Scientist: The target is a DNA binding domain protein: MSHQFPSGAEPMTERRWATEQEAADYARVSGNTLRRWRAQGRLTGYKVGRTVRYDLGEIDAMLTGATTAETPANNDGGR

The starting nanobody, numbered sequentially, is: EVQLVESGGGLVQPGGSLRLSCTTSTSLSSFTVLGWYRQAPGKQRELVASIIIRFGTDYADSMKGRFTISRDNARNTVFLEMNNLTTEDTAVYYCNALRRGRGGGRYDYWGQGTQVTVSS

Modelled complex:
């Protein structure tokens, strides 16, 4: 739903942020599919002002079938 | 090395149909996304359809209803069935395959393309 950037520098140095168009191209799908994935809860959209950004690492994990092992605790703990 | 070979292009009249094939040198299940793109002269390459191996098919909005992507895993082949063709569908059609590693590695493969020409 409404997620903000985590505090600190990790999102700026570790995560690869993308606009919807960049994320769709990265995943080789249409923008409509990306929005569908977000609506289905398969992918998180992060609000930055009035725009939505996507984490390309999260897209990679989703497409490969990787679990949430990358960020299981950080999703809840510091927010 | 992964190789992709397209076939099935050619000349067709408006309203006609074509079926494109893309044969890969490896199992289709080794990829995360397989798809077709096209590029008309002087225009940017655009997505036509894709198969997300774990989730199913996807289509560009302008292509839905006329184009169908499918696959035959036993023959390592992806198909694009194109119906009700118009001159605006004239382009080189490229097969694309994408393999992703869990660490973010990205292996992107393209065929040489097959020409589709829709003309009376």
């Amino acid at each position: 739903m409404s997620h903000q950037f985590p505090s600190g520098a990790e999102p700026m140095t570790e995560r690869r942020w993308a606009t919807e168009q960049e994320a769709a191209d990265y995943a080789r799908v249409s923008g409509n599919t990306l929005r569908r994935w977000r609506a289905q809860g398969r992918l998180t959209g992060y609000k930055v002002g009035r725009t939505v950004r996507y984490d390309l690492g999260e897209i990679d994990a989703m497409l490969t079938g990787a679990t949430t092992a990358e960020t299981p605790a950080n999703n809840d703990g510091g927010r | 090395e992964v190789q992709l070979v397209e076939s099935g292009g050619g000349l067709v009249q408006p309203g006609g149909s074509l079926r494109l094939s893309c044969t890969t040198s490896t199992s289709l299940s080794s990829f995360t996304v397989l798809g077709w793109y096209r590029q008309a002269p002087g225009k940017q390459r655009e997505l036509v359809a894709s198969i997300i191996i774990r989730f199913g098919t996807d289509y560009a909005d302008s292509m839905k209803g006329r184009f169908t992507i499918s696959r035959d895993n036993a023959r390592n082949t992806v198909f694009l069935e194109m119906n009700n063709l118009t001159t605006e569908d004239t382009a080189v059609y490229y097969c694309n395959a994408l393999r992703r590693g869990r660490g973010g590695g990205r292996y992107d493969y393209w065929g040489q393309g097959t020409q589709v020409t829709v003309s009376s």

Colleague: All structures and outcomes here are predictions, with no affinity measurements behind them.

Scientist: The first candidate swaps the nanobody's S to F at position 50, in CDR2, where serine hydrogen-bonds to the backbone of target R28. What happens?

Colleague: It scores above the start and becomes the baseline. F50 lies against target V29 and S30, and binder L98 gains target A27. The added nonpolar contact probably outweighs the lost hydrogen bond.

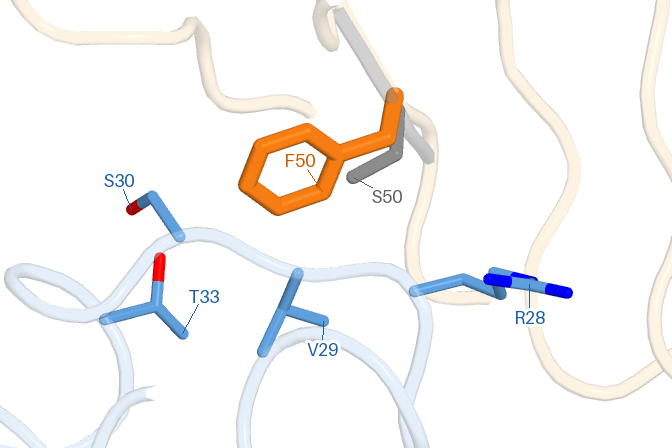
S to F at position 50 near target R28, V29 and S30, with the old side chain gray, the new one orange and target residues blue. Here and below, any dashes link polar atoms that lie close in one sampled model; the discussion ignores those that don't recur across predictions.

Scientist: Next come I to V at position 52, R to P at 102 and G to D at 103. I52 touches target V29 and W37; the other two, in CDR3, make no lasting contact.

Colleague: The modelled interface improves, so all three carry forward. V52 keeps only W37, while P102 and D103 stay off the target. These contacts don't explain the gain, and no single swap can be credited.

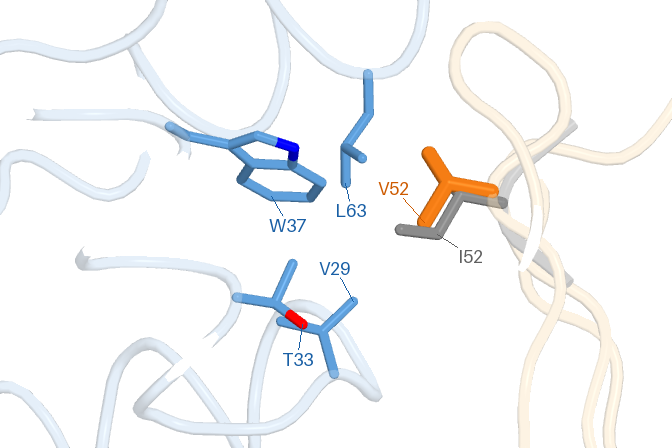
I to V at position 52, with target V29 and W37.

Scientist: What about F to N at position 55 with L to I at 98? F55, in CDR2, rests on target W37, R42 and M62; L98, in CDR3, on target A27 and R28.

Colleague: That scores far below the baseline, with no reliable binding arrangement. Asparagine lacks the broad ring and isoleucine branches differently, so either could spoil the fit.

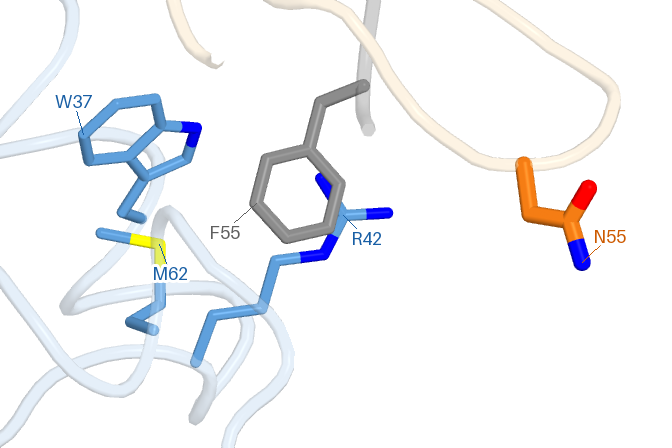
F to N at position 55, with target W37, R42 and M62.

Scientist: And T to S at position 32 with F to S at 55? T32, in CDR1, contacts target L63.

Colleague: The pair is predicted to be very harmful, and the nanobody finds no convincing placement. Both swaps remove nonpolar surface; I suspect the lost ring, but it isn't isolated.

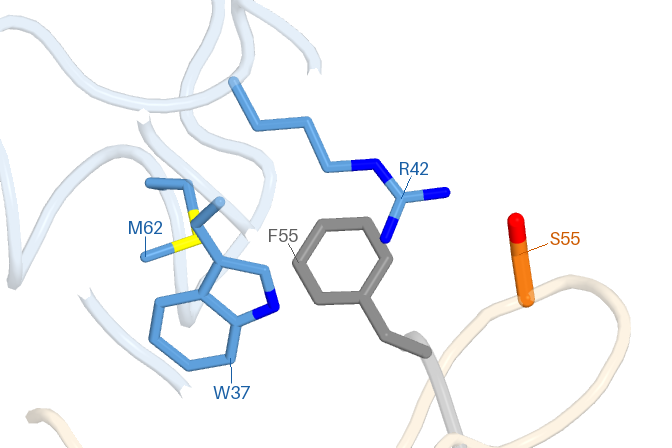
F to S at position 55, with target W37, R42 and M62.

Scientist: Suppose we swap I to S at position 53 and Y to E at 107, in CDR2 and CDR3. Neither residue steadily touches the target.

Colleague: The predicted effect is positive, and this becomes the baseline. S53 grazes target T64, E107 makes no lasting contact, and the nanobody shifts. Binder V33, R54 and M63 gain target V29, M62 and S30 respectively, while contacts with target T33 and G65 are lost. The benefit may come from that repositioning, through either swap.

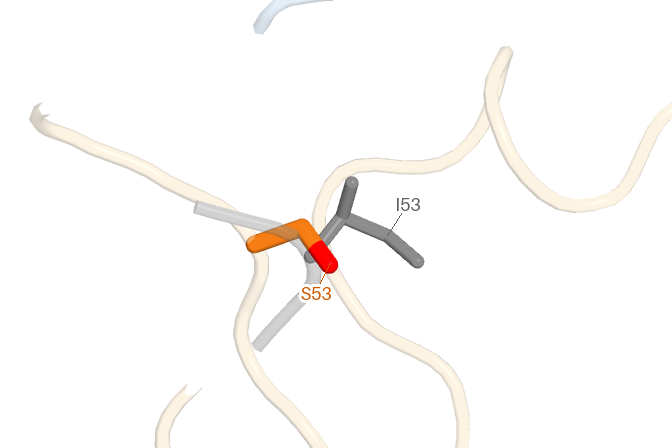
I to S at position 53, with no target residue near enough to draw.

Scientist: Now take S to Y at position 53 with R to F at 106. S53 has that light contact; R106, in CDR3, touches target Y26 and L63 and hydrogen-bonds to Y26's backbone, though it sits near the like-charged target R28.

Colleague: The modelled interface deteriorates sharply. Y53 has no steady partner, and F106 meets target Y26, D60 and L63 without the hydrogen bond. The nanobody moves, losing the contacts that V33, R54 and M63 had just gained. Either swap could be responsible.

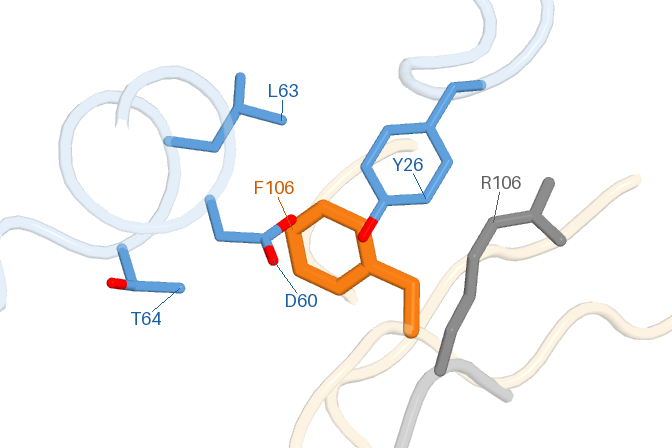
R to F at position 106, with target Y26, D60 and L63.

Scientist: How does L to S at position 98 fare alone? In this baseline, L98 touches target A27, R28 and L63.

Colleague: It is predicted to destabilize the complex greatly, leaving no dependable model of it. Serine is probably too small and polar to fill leucine's place.

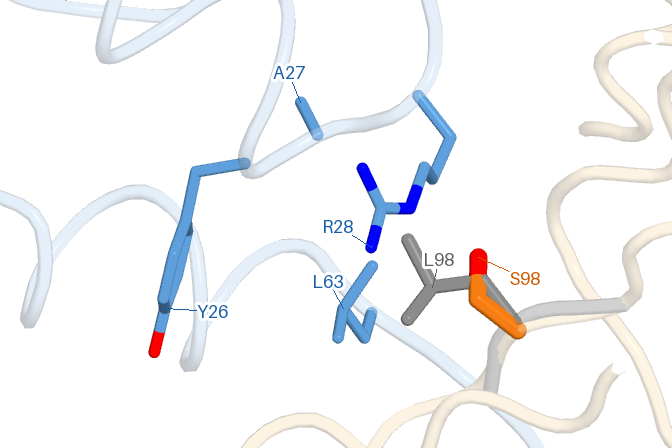
L to S at position 98, with target A27, R28 and L63.

Scientist: What if L to I at position 98 comes with V to Y at 52, where valine touches target W37?

Colleague: That candidate scores far below the baseline, and its placement is uncertain. Tyrosine may crowd W37, or isoleucine may fit poorly; the two can't be separated.

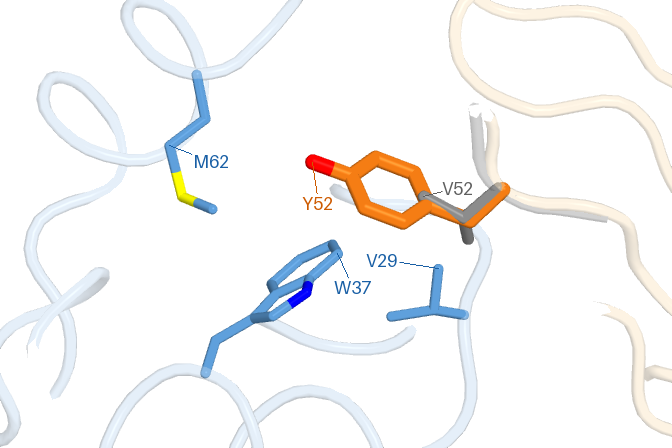
V to Y at position 52, with target V29, W37 and M62.

Scientist: Consider F to M at position 50, F to M at 55 and Y to I at 59. These rings contact, in turn, target V29 and S30, the W37 patch, and R36.

Colleague: The predicted effect is strongly negative, with no trustworthy docking. The replacements remain hydrophobic, which suggests that a flat aromatic shape matters for at least one position.

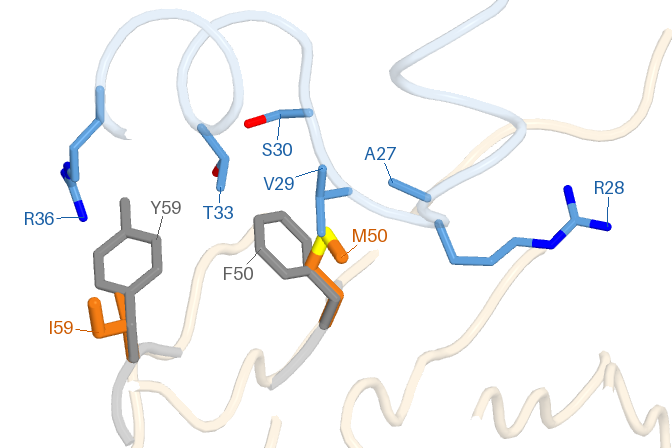
F to M at position 50 and Y to I at 59, with target V29, S30 and R36.

Scientist: And R to K at position 100, in CDR3? R100 lies against target L63 and T64, with a backbone-to-backbone hydrogen bond to T64.

Colleague: It is predicted to be harmless, scoring about level, so the baseline stays. K100 keeps L63 and the hydrogen bond. That bond uses the main chain, which probably explains the tolerance.

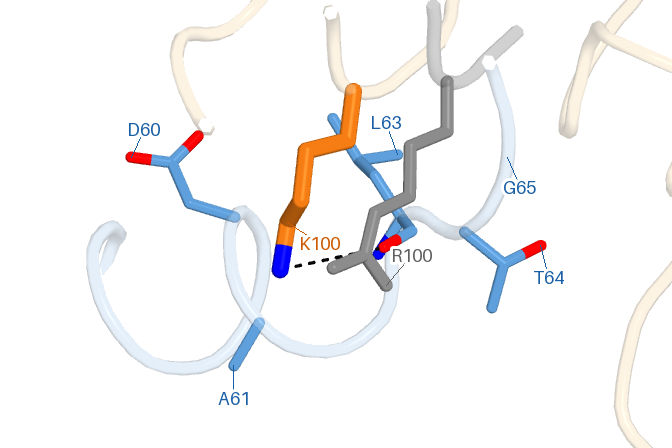
R to K at position 100, with target L63 and T64.

Scientist: How about R to K at position 106, where arginine bonds to the backbone of target Y26?

Colleague: The swap is predicted to be severely harmful, and no clear binding position emerges. Charge is preserved, so arginine's reach and flat, hydrogen-bonding tip probably matter here.

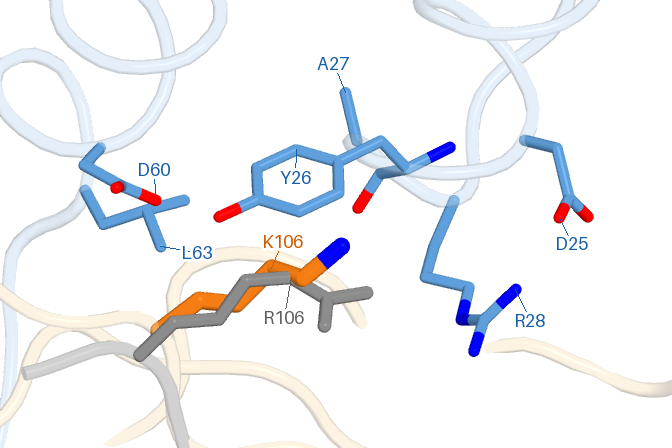
R to K at position 106, with target Y26, R28 and L63.

Scientist: Next is Y to E at position 59, in CDR2, where tyrosine leans on target R36.

Colleague: It scores below the baseline. E59 forms a salt bridge with R36 and a hydrogen bond to target W37, but binder V33, R54 and L98 lose target V29, M62 and A27. The new polar contacts apparently don't repay the lost packing.

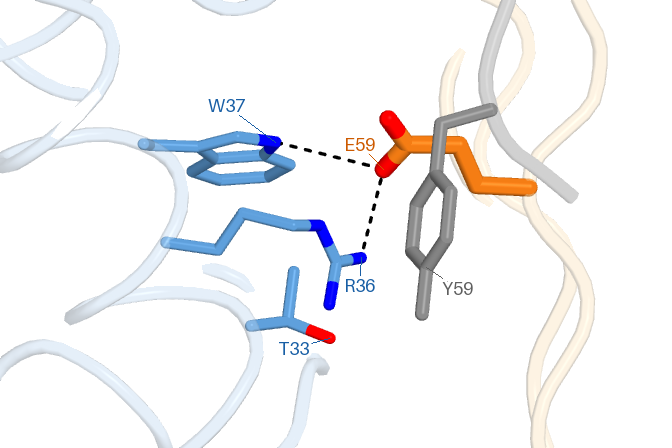
Y to E at position 59, with target R36 and W37.

Scientist: What does L to R at position 98 do, among leucine's target partners A27, R28 and L63?

Colleague: The modelled interface deteriorates drastically, with no credible arrangement left. Arginine would bring a long, positive side chain into a largely nonpolar spot beside target R28.

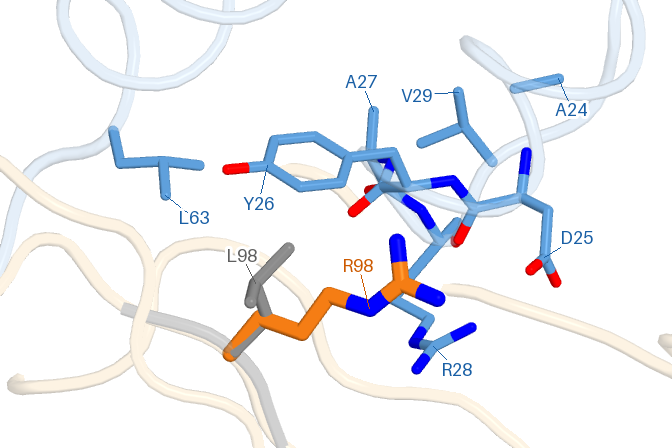
L to R at position 98, with target A27, R28 and L63.

Scientist: Take T to N at position 26 with F to E at 55. T26, in CDR1, has no lasting contact, while F55 covers the target's W37 patch.

Colleague: Together they are predicted to destabilize the complex heavily, and the docking is unresolved. A charge against target W37 and M62 is the likelier cause, though the other swap may contribute.

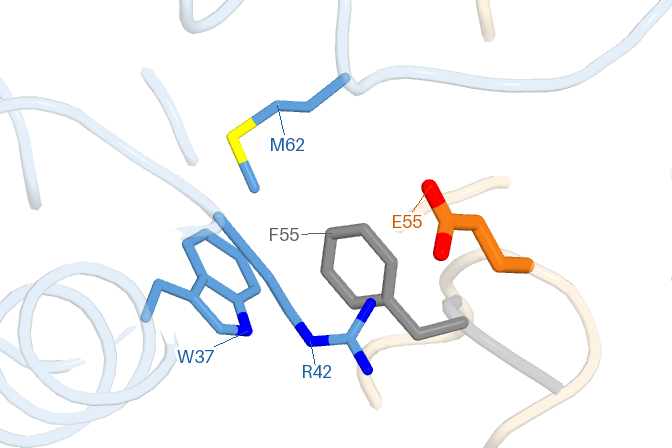
F to E at position 55, with target W37, R42 and M62.

Scientist: And F to L at position 55, on that same patch, with R to M at 99? R99, in CDR3, touches target G65.

Colleague: This scores far below the baseline, without a reliable placement. Leucine may be unable to match the ring's coverage, but losing R99 could also matter.

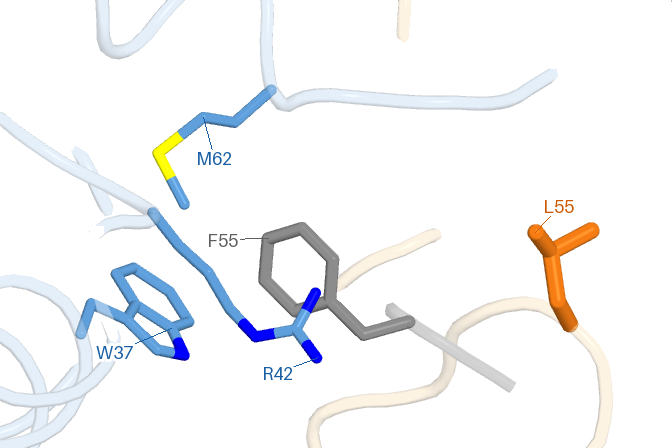
F to L at position 55, with target W37, R42 and M62.

Scientist: What about D to T at position 108, in CDR3? D108 makes a salt bridge with target R28.

Colleague: The predicted effect is strongly negative, and the complex has no well-defined arrangement. Threonine can't offset R28's charge, which probably matters with binder R45 and R106 also nearby.

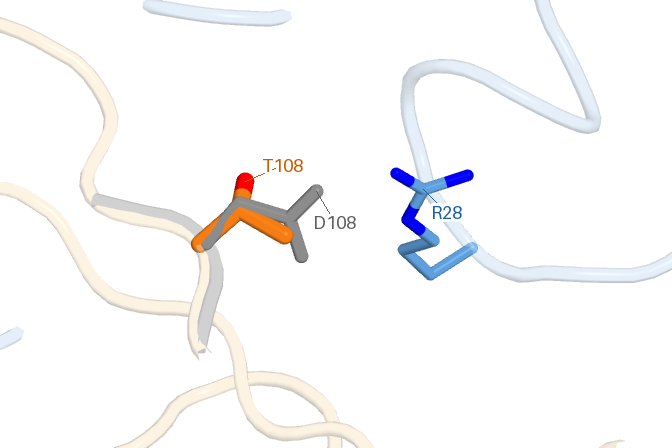
D to T at position 108, with target R28.

Scientist: Then F to I at position 50, where the ring meets target V29 and S30?

Colleague: It is predicted to be very harmful. The nanobody shifts, I50 touches target W37 instead, and binder V33 loses target R28 and V29. The ring seems to hold the binder against this loop in a way isoleucine cannot.

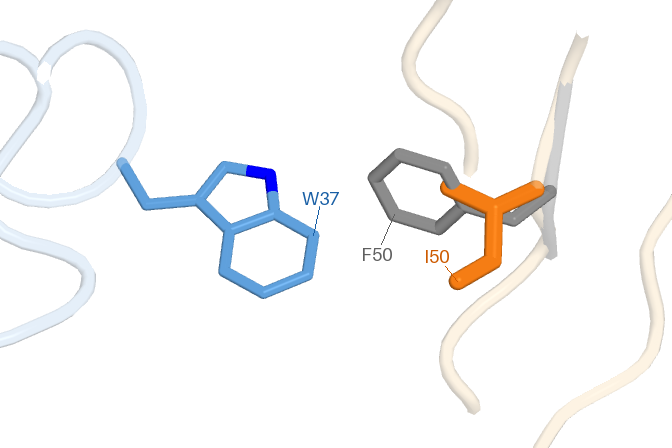
F to I at position 50, with target W37.

Scientist: And L to P at position 98, again starting from contacts with target A27, R28 and L63?

Colleague: The modelled interface deteriorates greatly. P98 keeps R28 and L63 but loses A27, and as the binder shifts, its R100 loses target L63 and its W110 loses target R28. Proline's shorter reach and rigid backbone may both contribute.

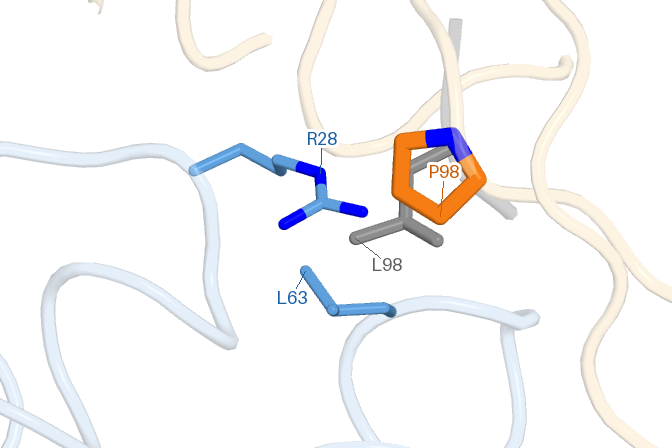
L to P at position 98, with target R28 and L63.

Scientist: Which design is best overall?

Colleague: The one carrying F50, V52, S53, P102, D103 and E107. It scores far above the start, with a moderately confident predicted interface: EVQLVESGGGLVQPGGSLRLSCTTSTSLSSFTVLGWYRQAPGKQRELVAFIVSRFGTDYADSMKGRFTISRDNARNTVFLEMNNLTTEDTAVYYCNALRRGPDGGREDYWGQGTQVTVSS

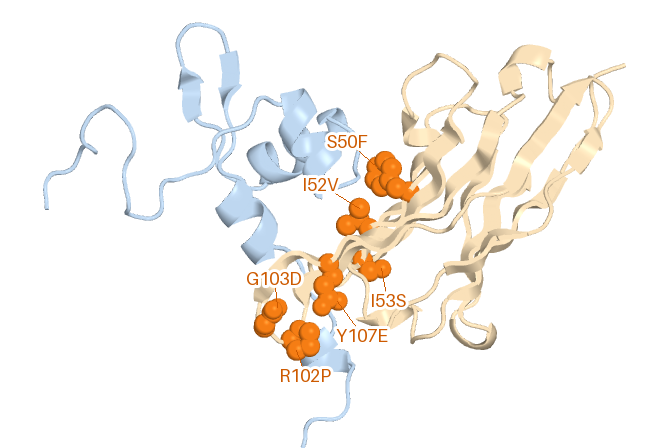
The final complex, with the target pale blue, the binder pale orange and side chains differing from the start as orange spheres.

Scientist: So what does this target want from a binder?

Colleague: The predictions favor aromatic and nonpolar packing, supported by specific polar contacts. Single swaps support phenylalanine at 50 against target V29 and S30, leucine at 98 against target A27, R28 and L63, arginine at 106 by target Y26, and aspartate at 108 opposite target R28. Phenylalanine at 55 also looks important for target W37, R42 and M62, although it is only ever changed alongside other residues. Position 100 accepts arginine or lysine. The predictions argue against small, charged or rigid replacements at 98, lysine at 106, losing the charge at 108, and trading the tyrosine at 59 for a salt bridge.